Engineer: The surface to cover is an exposed strand edge with a greasy patch beside it, flanked by a helix and a loop near the chain's end. It belongs to SecB, the bacterial protein-export chaperone, here from Morganellaceae and possibly one domain of the full protein. The binder is a 90-residue miniprotein.
Target sequence: MEFTITKANVSEIKLEENTSNAKSNITITSFYFVDQKDKKNIKATMETVLLITGTLELSFKYNFFLKFKKEISNSKLNDFMAEINFHRLAYPYIRTYIVNLLNMSGLDMLNTKDLPLTPKF
Starting binder: QWTPVAPVVIADDKEAFLRRVRRVAEEILEENPDVGVFVDLEKIRFDGDDDDEMWLALISIEDAEDFKKKLKGEKVSRLDGYFYYAKNLQ

Computed backbone of the complex, before any changes:
Amino acid sequence: MEFTITKANVSEIKLEENTSNAKSNITITSFYFVDQKDKKNIKATMETVLLITGTLELSFKYNFFLKFKKEISNSKLNDFMAEINFHRLAYPYIRTYIVNLLNMSGLDMLNTKDLPLTPKF
Amino acid sequence: QWTPVAPVVIADDKEAFLRRVRRVAEEILEENPDVGVFVDLEKIRFDGDDDDEMWLALISIEDAEDFKKKLKGEKVSRLDGYFYYAKNLQ
């Protein structure tokens, strides 16, 4: 099914120093919302938490607004979002945001080479 | 007005993954006390040059009565590929 990304933004950004010895990891949690007034509109909020051992914790919400050509029935939404594998489509945006933010914050040691491997779906 | 549907969690570390899944389920129940949360867990391999594994959870929000019927006679436990959470069932 065809769709376009009509809008994207980042919200609720937090960057904190972290002395934790936990293994570095990235966790991405997607929340999908259907506009009840126009069910061609879906919001995908990608809540991202990046932990770098003994260094930092970065969290933010990357919001994507999707417009579909046809209405998405609530009963099919889960299967549909799984089929398009939206995490795979969104990950380059999330990674780019992380790299740019950390570089602008003087944390260049956290380039893409230091990030967890890109998920392959 | 937006209505949340079927959160998905993906993480590259099992311990972080399980903590996040539990947290998401708890937050849903705090905001929606009249629902049950069903978690279907999968382990996804990356077939490439890496040995990395990803963990995926599909988190379903169900009516509390339907959820209660599914859990009748069962303990809330972790099973391979399954996780049941019934905080608001009575």
């Amino acid at each position: 099914m065809e769709f376009t990304i009509t809008k994207a933004n980042v919200s609720e950004i937090k960057l904190e120093e972290n002395t934790s010895n936990a293994k570095s990891n990235i966790t991405i949690t997607s929340f999908y919302f259907v506009d009840q007034k126009d069910k061609k509109n879906i919001k995908a909020t990608m809540e991202t938490v990046l932990l770098i051992t003994g260094t930092l914790e970065l969290s933010f919400k990357y919001n994507f607004f999707l417009k579909f050509k046809k209405e998405i029935s609530n009963s099919k939404l889960n299967d549909f979002m799984a089929e398009i594998n939206f995490h795979r489509l969104a990950y380059p945006y999330i990674r780019t945001y992380i790299v740019n933010l950390l570089n602008m914050s003087g944390l260049d040691m956290l380039n893409t080479k230091d990030l967890p491997l890109t998920p392959k779906f | 007005q937006w209505t949340p549907v079927a959160p998905v969690v993906i993480a590259d570390d099992k311990e972080a993954f399980l903590r996040r899944v539990r947290r998401v389920a708890e937050e849903i129940l705090e905001e929606n006390p009249d629902v049950g949360v069903f978690v279907d867990l999968e382990k996804i391999r990356f077939d490439g040059d890496d040995d990395d594994e990803m963990w995926l959870a599909l988190i379903s929000i169900e009516d509390a009565e339907d959820f209660k019927k599914k859990l009748k006679g069962e303990k809330v436990s972790r099973l391979d590929g399954y996780f049941y959470y019934a905080k608001n069932l009575q």
What holds the two together at the outset?

Analyst: Mostly the binder's first strand. Its backbone pairs with target residues Gln36, Val34, Tyr32, Ser30 and Ile28, while binder Trp2 covers Phe33, Phe65 and the side chain of Lys43. Binder Asp12, just past the strand, bonds through its side chain to the backbone of Ile26. On the binder's first helix, Arg20 forms a salt bridge with target Glu47, and Phe46, in a loop, rests on Pro119 and Lys120. All of this is modelled: a structure prediction model supplies both the poses and the verdicts on binding, and no lab measurement stands behind either.

Engineer: The first step is A11I + F46Y. Ala11 is near the end of the binder's first strand, against target Thr27, and Phe46 is the loop aromatic. What happens?

Analyst: A large predicted loss, so the starting design stands. The model settles on no trustworthy placement for either new side chain, which leaves their contacts unknown. Isoleucine is much bulkier than alanine and may crowd Thr27, but the two replacements came together and neither can be blamed alone.

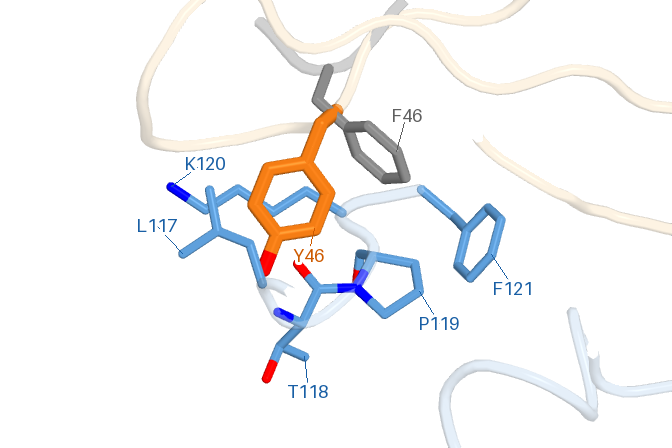
F46Y, with the variant laid onto the earlier design's pose, near target Leu117, Thr118, Pro119, Lys120 and Phe121; the old side chain is gray, the new one orange and the target's residues blue. Dashes in these pictures mark polar contacts in a single prediction; the text goes by what most predictions agree on, which may be fewer bonds.

Engineer: Next, from that same starting design, A6L + D12K + F46Y. Ala6 is mid-strand, touching target Asn78. How does this one fare?

Analyst: The predicted effect is negative, and nothing is carried forward. Again the new side chains have no reliable placement. Asp12 had been lying against Asn25 and bonding to the backbone of Ile26; lysine reverses its charge, which may cost that bond. The effects of Leu6 and Tyr46 cannot be separated from it.

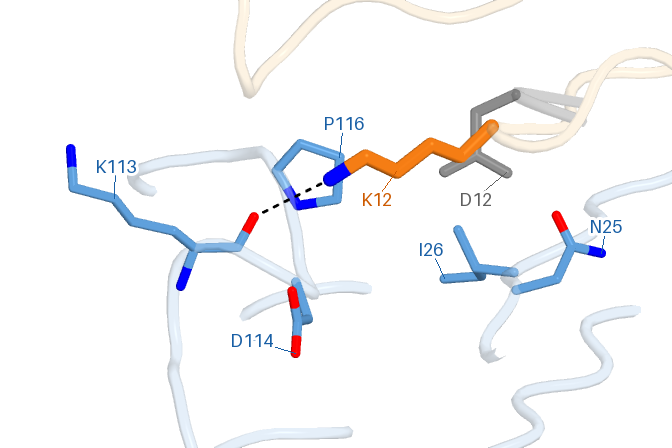
D12K beside target Asn25, Ile26, Lys113, Asp114 and Pro116.

Engineer: Now P4L + D51G + D66E. Pro4 is on the first strand, against target Phe33. Asp51 is in a loop and Asp66 on the second helix, both without steady target contact. What changes?

Analyst: There is a predicted gain, and all three replacements enter the best design so far. Leu4 reaches Phe31 as well as Phe33, probably because leucine offers a longer greasy side chain to those aromatic rings. Gly51 and Glu66 still make no steady contact. One bond disappears, from the backbone of binder Val8 to Ser30. Leu4 has the clearest contact change, though the step doesn't isolate it.

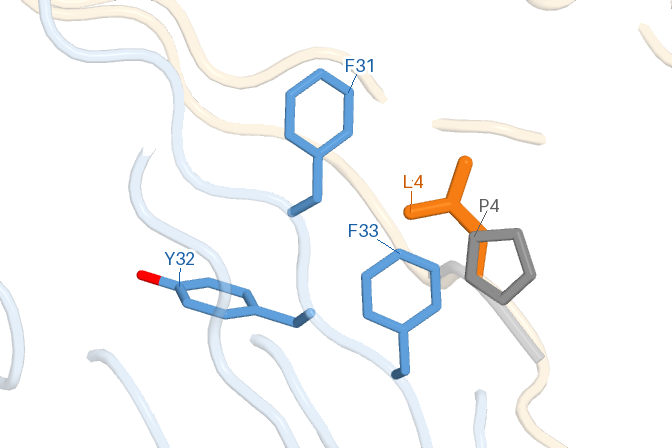
P4L beside target Phe31, Tyr32 and Phe33.

Engineer: On that design, T3E + M54I. Thr3 pairs with Val34 through its backbone and bonds to Gln36 through its side chain. Met54, on the third strand, only grazes Pro116 and Pro119. Better or worse?

Analyst: Worse: a predicted loss, with both replacements dropped. Glu3 keeps the backbone pairing and still lies against Gln36, but its hydrogen bond now goes to Asn74 instead. Ile54 sits more firmly on Leu117 and Pro119. Elsewhere, Arg20 no longer rests on Thr29, nor Phe46 on Pro119, while Val5 gains Val34 and Asp12 gains Leu117. With contacts both won and lost, the cause stays open.

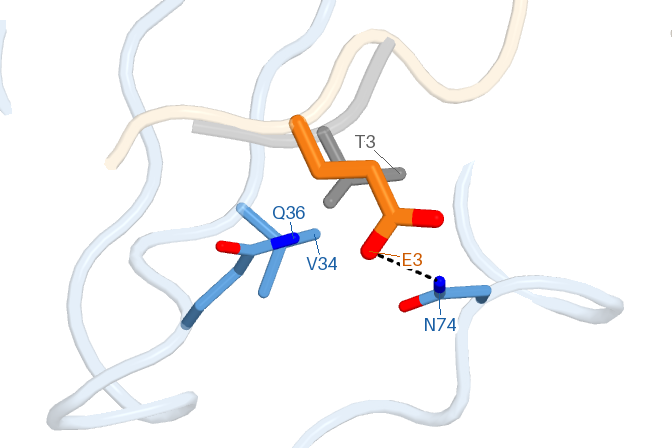
T3E beside target Val34, Gln36 and Asn74.

Engineer: Then W2Q + T3Y + M54Y, again on the best design so far. Trp2 is the large aromatic near the start of the strand. What does the model say?

Analyst: It predicts a loss, and the design is unchanged. None of the three new side chains is placed with confidence. Trp2 had spanned Phe33, Val34, Asp35, Asn41, Ile42, Lys43 and Phe65; glutamine is smaller and polar, so it is unlikely to cover that greasy area as well. Tyr3 and Tyr54 may also contribute.

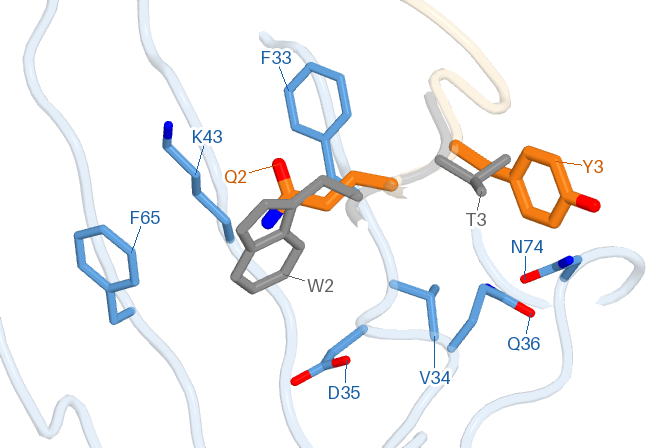
W2Q and T3Y beside target Phe33, Val34, Asp35, Gln36, Lys43, Phe65 and Asn74.

Engineer: What about I10H + D13S? Ile10 pairs with Ile28 through its backbone and lies against target His87 and Phe121. Asp13, in the following loop, touches Asn25.

Analyst: The predicted loss is large, and both are left out. Neither new residue has a dependable pose. Histidine is more polar than isoleucine, so it may suit the contact with Phe121 less well, but Ser13 changed at the same time.

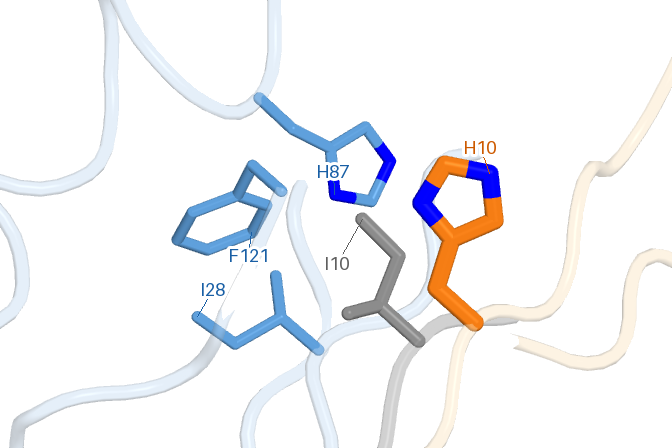
I10H beside target Ile28, His87 and Phe121.

Engineer: And V9L + D12T + F46M? Val9 is on the strand against Thr29, Asp12 holds Ile26, and Phe46 now lies on Pro116, Thr118 and Pro119.

Analyst: Strongly negative, in the prediction; the best design so far keeps its valine, aspartate and phenylalanine. The model cannot place the replacements reliably, so there are no new contacts to compare. Three contacting positions changed at once, and the result cannot be pinned on any of them.

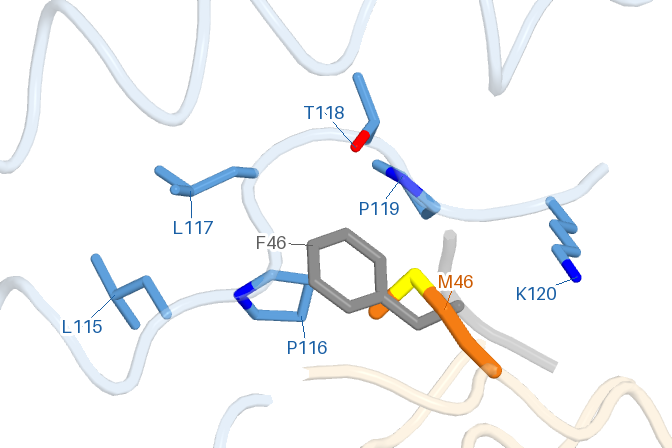
F46M beside target Leu115, Pro116, Leu117, Thr118, Pro119 and Lys120.

Engineer: Next comes D12L + R45Q. Asp12 bonds to Ile26 through both backbone and side chain. Arg45, on the second strand, only grazes Lys120. What is the outcome?

Analyst: Another large predicted loss, and neither is kept. The new poses are too uncertain to read. Leucine has no polar group to replace the side-chain bond to Ile26's backbone, which is a likely part of the problem. Arg45 had little contact to lose, yet Gln45's share remains unknown.

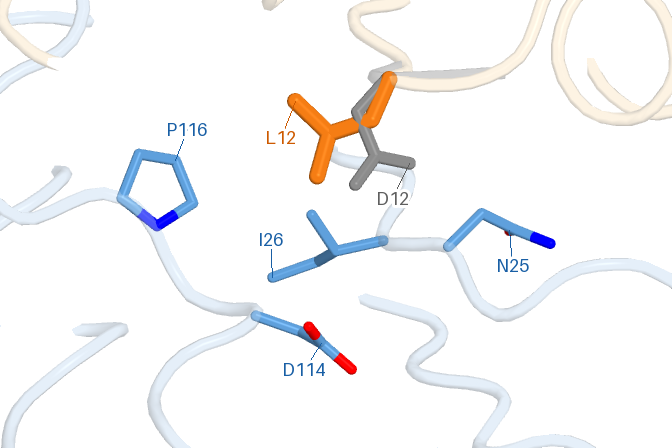
D12L beside target Asn25, Ile26, Asp114 and Pro116.

Engineer: Position 6 returns in A6M + A11S. Ala6 now just brushes Tyr32 and Asn78, and Ala11 lies on Thr27. Does the pair help?

Analyst: Yes, a predicted gain, and both join the best design so far. Met6 extends over Asn78, Met81 and Ala82, on the target's helix. Ser11 stays against Thr27 and adds side-chain bonds to Thr27 and to the backbone of Ile26. A longer greasy side chain at 6 and a small polar one at 11 plausibly suit these neighbours, though their shares are not separated. Val5 trades Asn74 for Val34, and Asp12 no longer lies against Ile26.

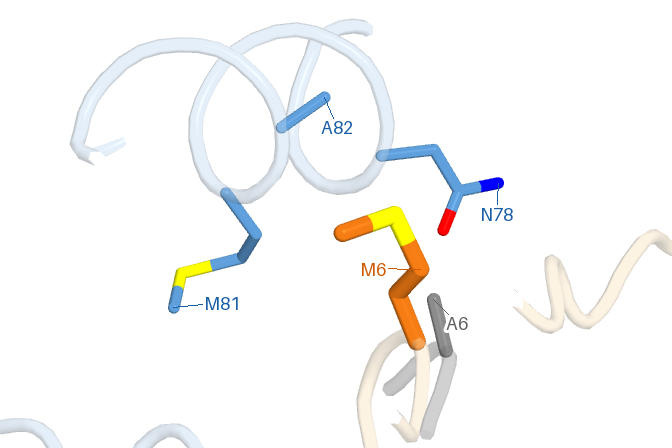
A6M beside target Asn78, Met81 and Ala82.

Engineer: T3E comes back in new company: T3E + P7V + E42G. Pro7 sits on the strand against Phe31, and Glu42, on the second strand, has no steady target contact. What now?

Analyst: This time the predicted effect is positive, and all three are carried forward. Glu3 keeps every contact Thr3 had, including the side-chain bond to Gln36. Val7 still rests on Phe31, and Gly42 touches nothing steadily. Met6 gains backbone pairing with Tyr32 but leaves Ala82. Valine generally suits a strand better than proline, which may help, but the contacts alone do not explain the gain.

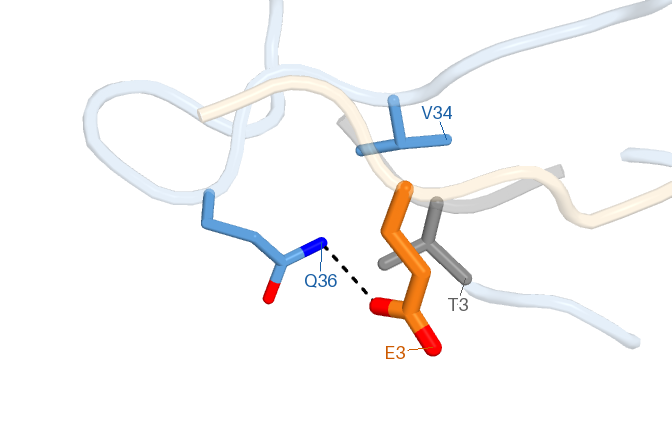
T3E beside target Val34 and Gln36.

Engineer: From there, E3D + A16G + F46Y. Ala16, on the first helix, grazes Asn25 and Thr27; Phe46 now lies on Arg88 and Pro119. Any movement?

Analyst: Essentially none: the predicted effect is neutral, and the best design so far stays as it is. Asp3 retains the pairing with Val34 and the bond to Gln36, probably because it carries the same acidic group as glutamate. Tyr46 swaps Arg88 for Pro116 and keeps Pro119. Gly16 loses its light touch, and Arg20 leaves Thr27.

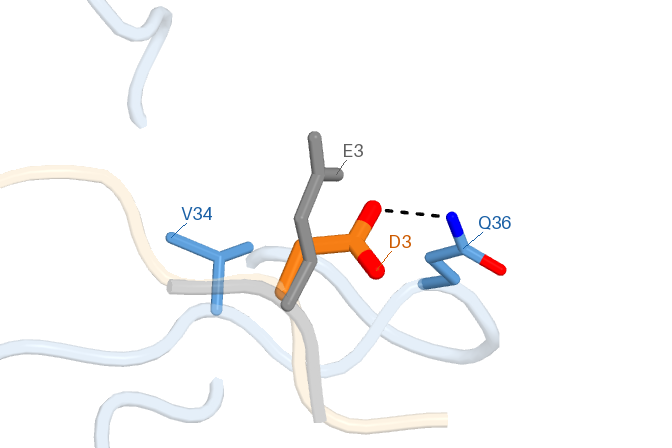
E3D beside target Val34 and Gln36.

Engineer: Consider E3M + I10Y + S11L, which alters three strand positions together. What does that do?

Analyst: It brings a predicted loss, so none is kept. Met3 and Leu11 lack the polar groups behind the side-chain bonds to Gln36, Thr27 and Ile26's backbone, and those bonds vanish. Tyr10 lies against His87 and Phe121, but the backbone pairing with Ile28 is gone. Asp12 also lets go of Asn25 and Ile26. A new salt bridge from Asp52 to Lys120, with Met54 resting on that lysine too, does not make up for this in the prediction.

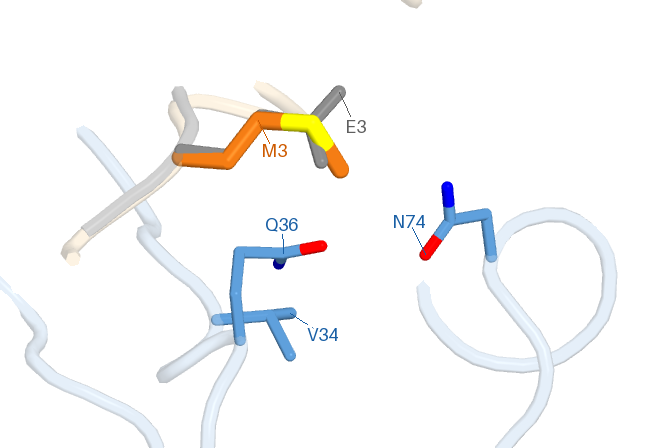
E3M beside target Val34, Gln36 and Asn74.

Engineer: Then V9Y + D47I + M54L. Val9 brushes Thr27, Ile28 and Thr29; Asp47, in a loop, lies on Lys120; Met54 grazes Ile26. Which way does it go?

Analyst: Sharply down, a large predicted loss, and the design is unchanged. Tyr9 does rest on Thr29, and Leu54 finds Phe121, but Ile47 has no steady contact. Val5 leaves Leu77, Ile10 loses its backbone pairing with Ile28, and Ser11 loses its bond to Ile26's backbone. Tyrosine's bulk may disturb the strand, although the other two replacements could also matter.

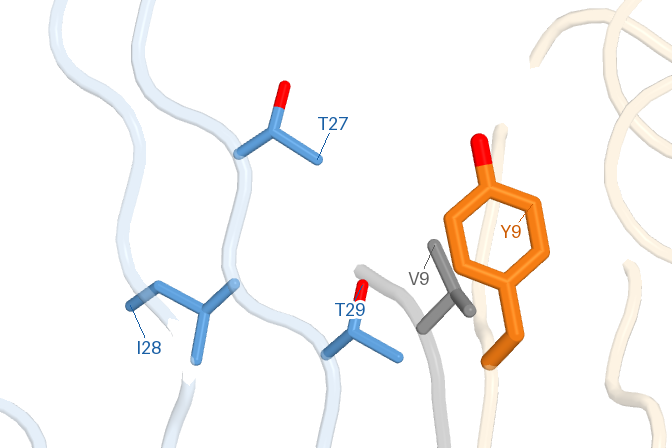
V9Y beside target Thr27, Ile28 and Thr29.

Engineer: A subtler step: L4I + L58I. Leu4 covers Phe31 and Phe33, and Leu58, on the third strand, only grazes Asn78. Does shape matter here?

Analyst: Not noticeably. The predicted effect is neutral, and the leucines stay. Ile4 covers the same two phenylalanines, as expected from a side chain of equal size and similar greasiness. Ile58 loses the faint touch on Asn78, while Phe46 picks up Pro116 and Thr118.

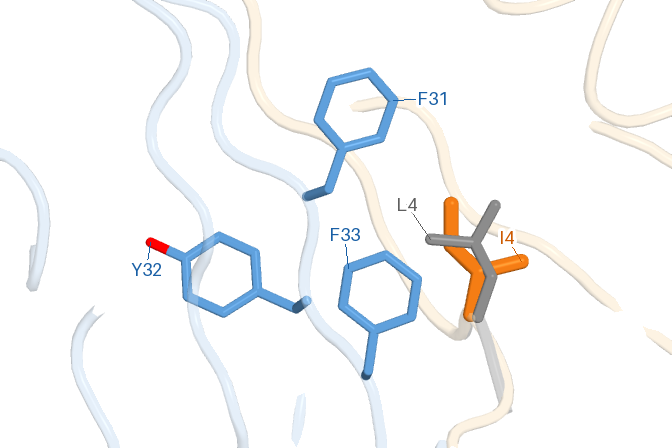
L4I beside target Phe31, Tyr32 and Phe33.

Engineer: How about V9I + F46Y + D47K, which puts a positive charge at 47, near Lys120?

Analyst: No real change is predicted, and the best design so far is retained. Ile9 rests on Thr29, adding only a little bulk to valine. Tyr46 moves from Arg88 and Pro119 to Lys120 and Phe121. Lys47 merely skims Thr118 and Lys120, where Asp47 had lain against Lys120; like charges may explain that looser contact.

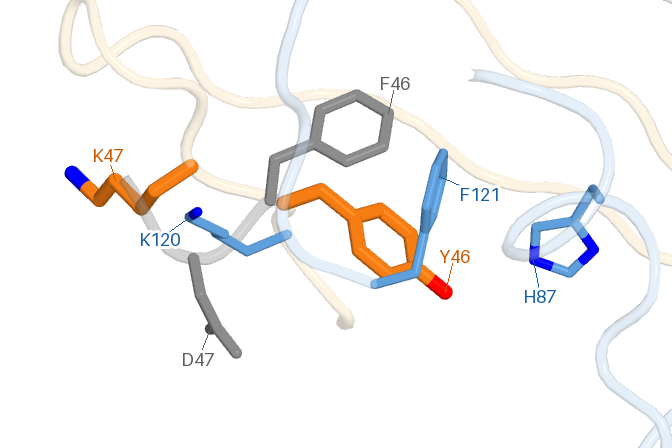
F46Y and D47K, with the old binder laid onto the new pose, near target His87, Lys120 and Phe121.

Engineer: And V5A + D12N + D50N? Val5 pairs with Tyr32 and covers Tyr32, Val34 and Leu77; Asp50 is in a loop, away from steady contact.

Analyst: Neutral again in the prediction, so nothing is adopted. Asn12 keeps all of Asp12's contacts, likely because it is similar in size and still polar. Ala5 keeps the backbone pairing but loses the side-chain coverage, and Asn50 remains without contact. Why that lost coverage costs nothing visible is unclear.

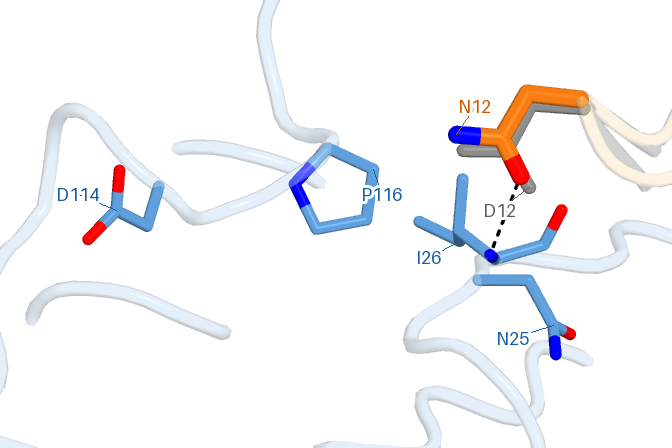
D12N beside target Asn25, Ile26, Asp114 and Pro116.

Engineer: Which design stands at the end?

Analyst: The one reached with T3E + P7V + E42G, which also carries P4L, D51G, D66E, A6M and A11S. Its predicted improvement over the start is large, and the model is confident of its interface.
Final binder: QWELVMVVVISDDKEAFLRRVRRVAEEILEENPDVGVFVDLGKIRFDGDDGDEMWLALISIEDAEEFKKKLKGEKVSRLDGYFYYAKNLQ

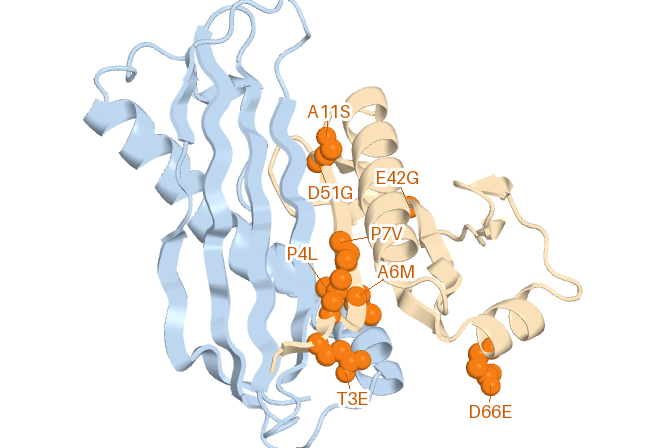
The whole final complex, with the target pale blue, the binder pale orange and the side chains that differ from the start shown as orange spheres.

Engineer: What does this target want from a binder?

Analyst: The predictions favor a first strand that pairs along the target's exposed edge, from Gln36 down to Ile26. At position 2, they favor keeping the broad aromatic over Phe33 and Phe65. Position 4 wants a greasy side chain, leucine or isoleucine, against Phe31 and Phe33. Position 6 does well with methionine reaching the helix at Asn78 and Met81; leucine was tried only in a losing group, so it isn't ruled out.

Position 3 suits a polar side chain that bonds to Gln36. Glutamate appears in one loss and one gain, so its company matters. Position 11 favors small, polar serine; isoleucine and leucine both came with losses. At 12, aspartate or asparagine holds Ile26, while lysine, threonine and leucine all arrived in losing groups. Position 10 looks best left as isoleucine, and 9 as valine or isoleucine, since leucine and tyrosine there accompanied large losses.

Arg20, facing Glu47, was never varied, so its worth is untested. Phe46 is a reasonable default: tyrosine was neutral in two groups and part of two losses. What to avoid is extra bulk at 9 or 11, and any change at 12 that gives up the bond to Ile26. Most replacements came in groups, so these are leanings to test one at a time, not rules.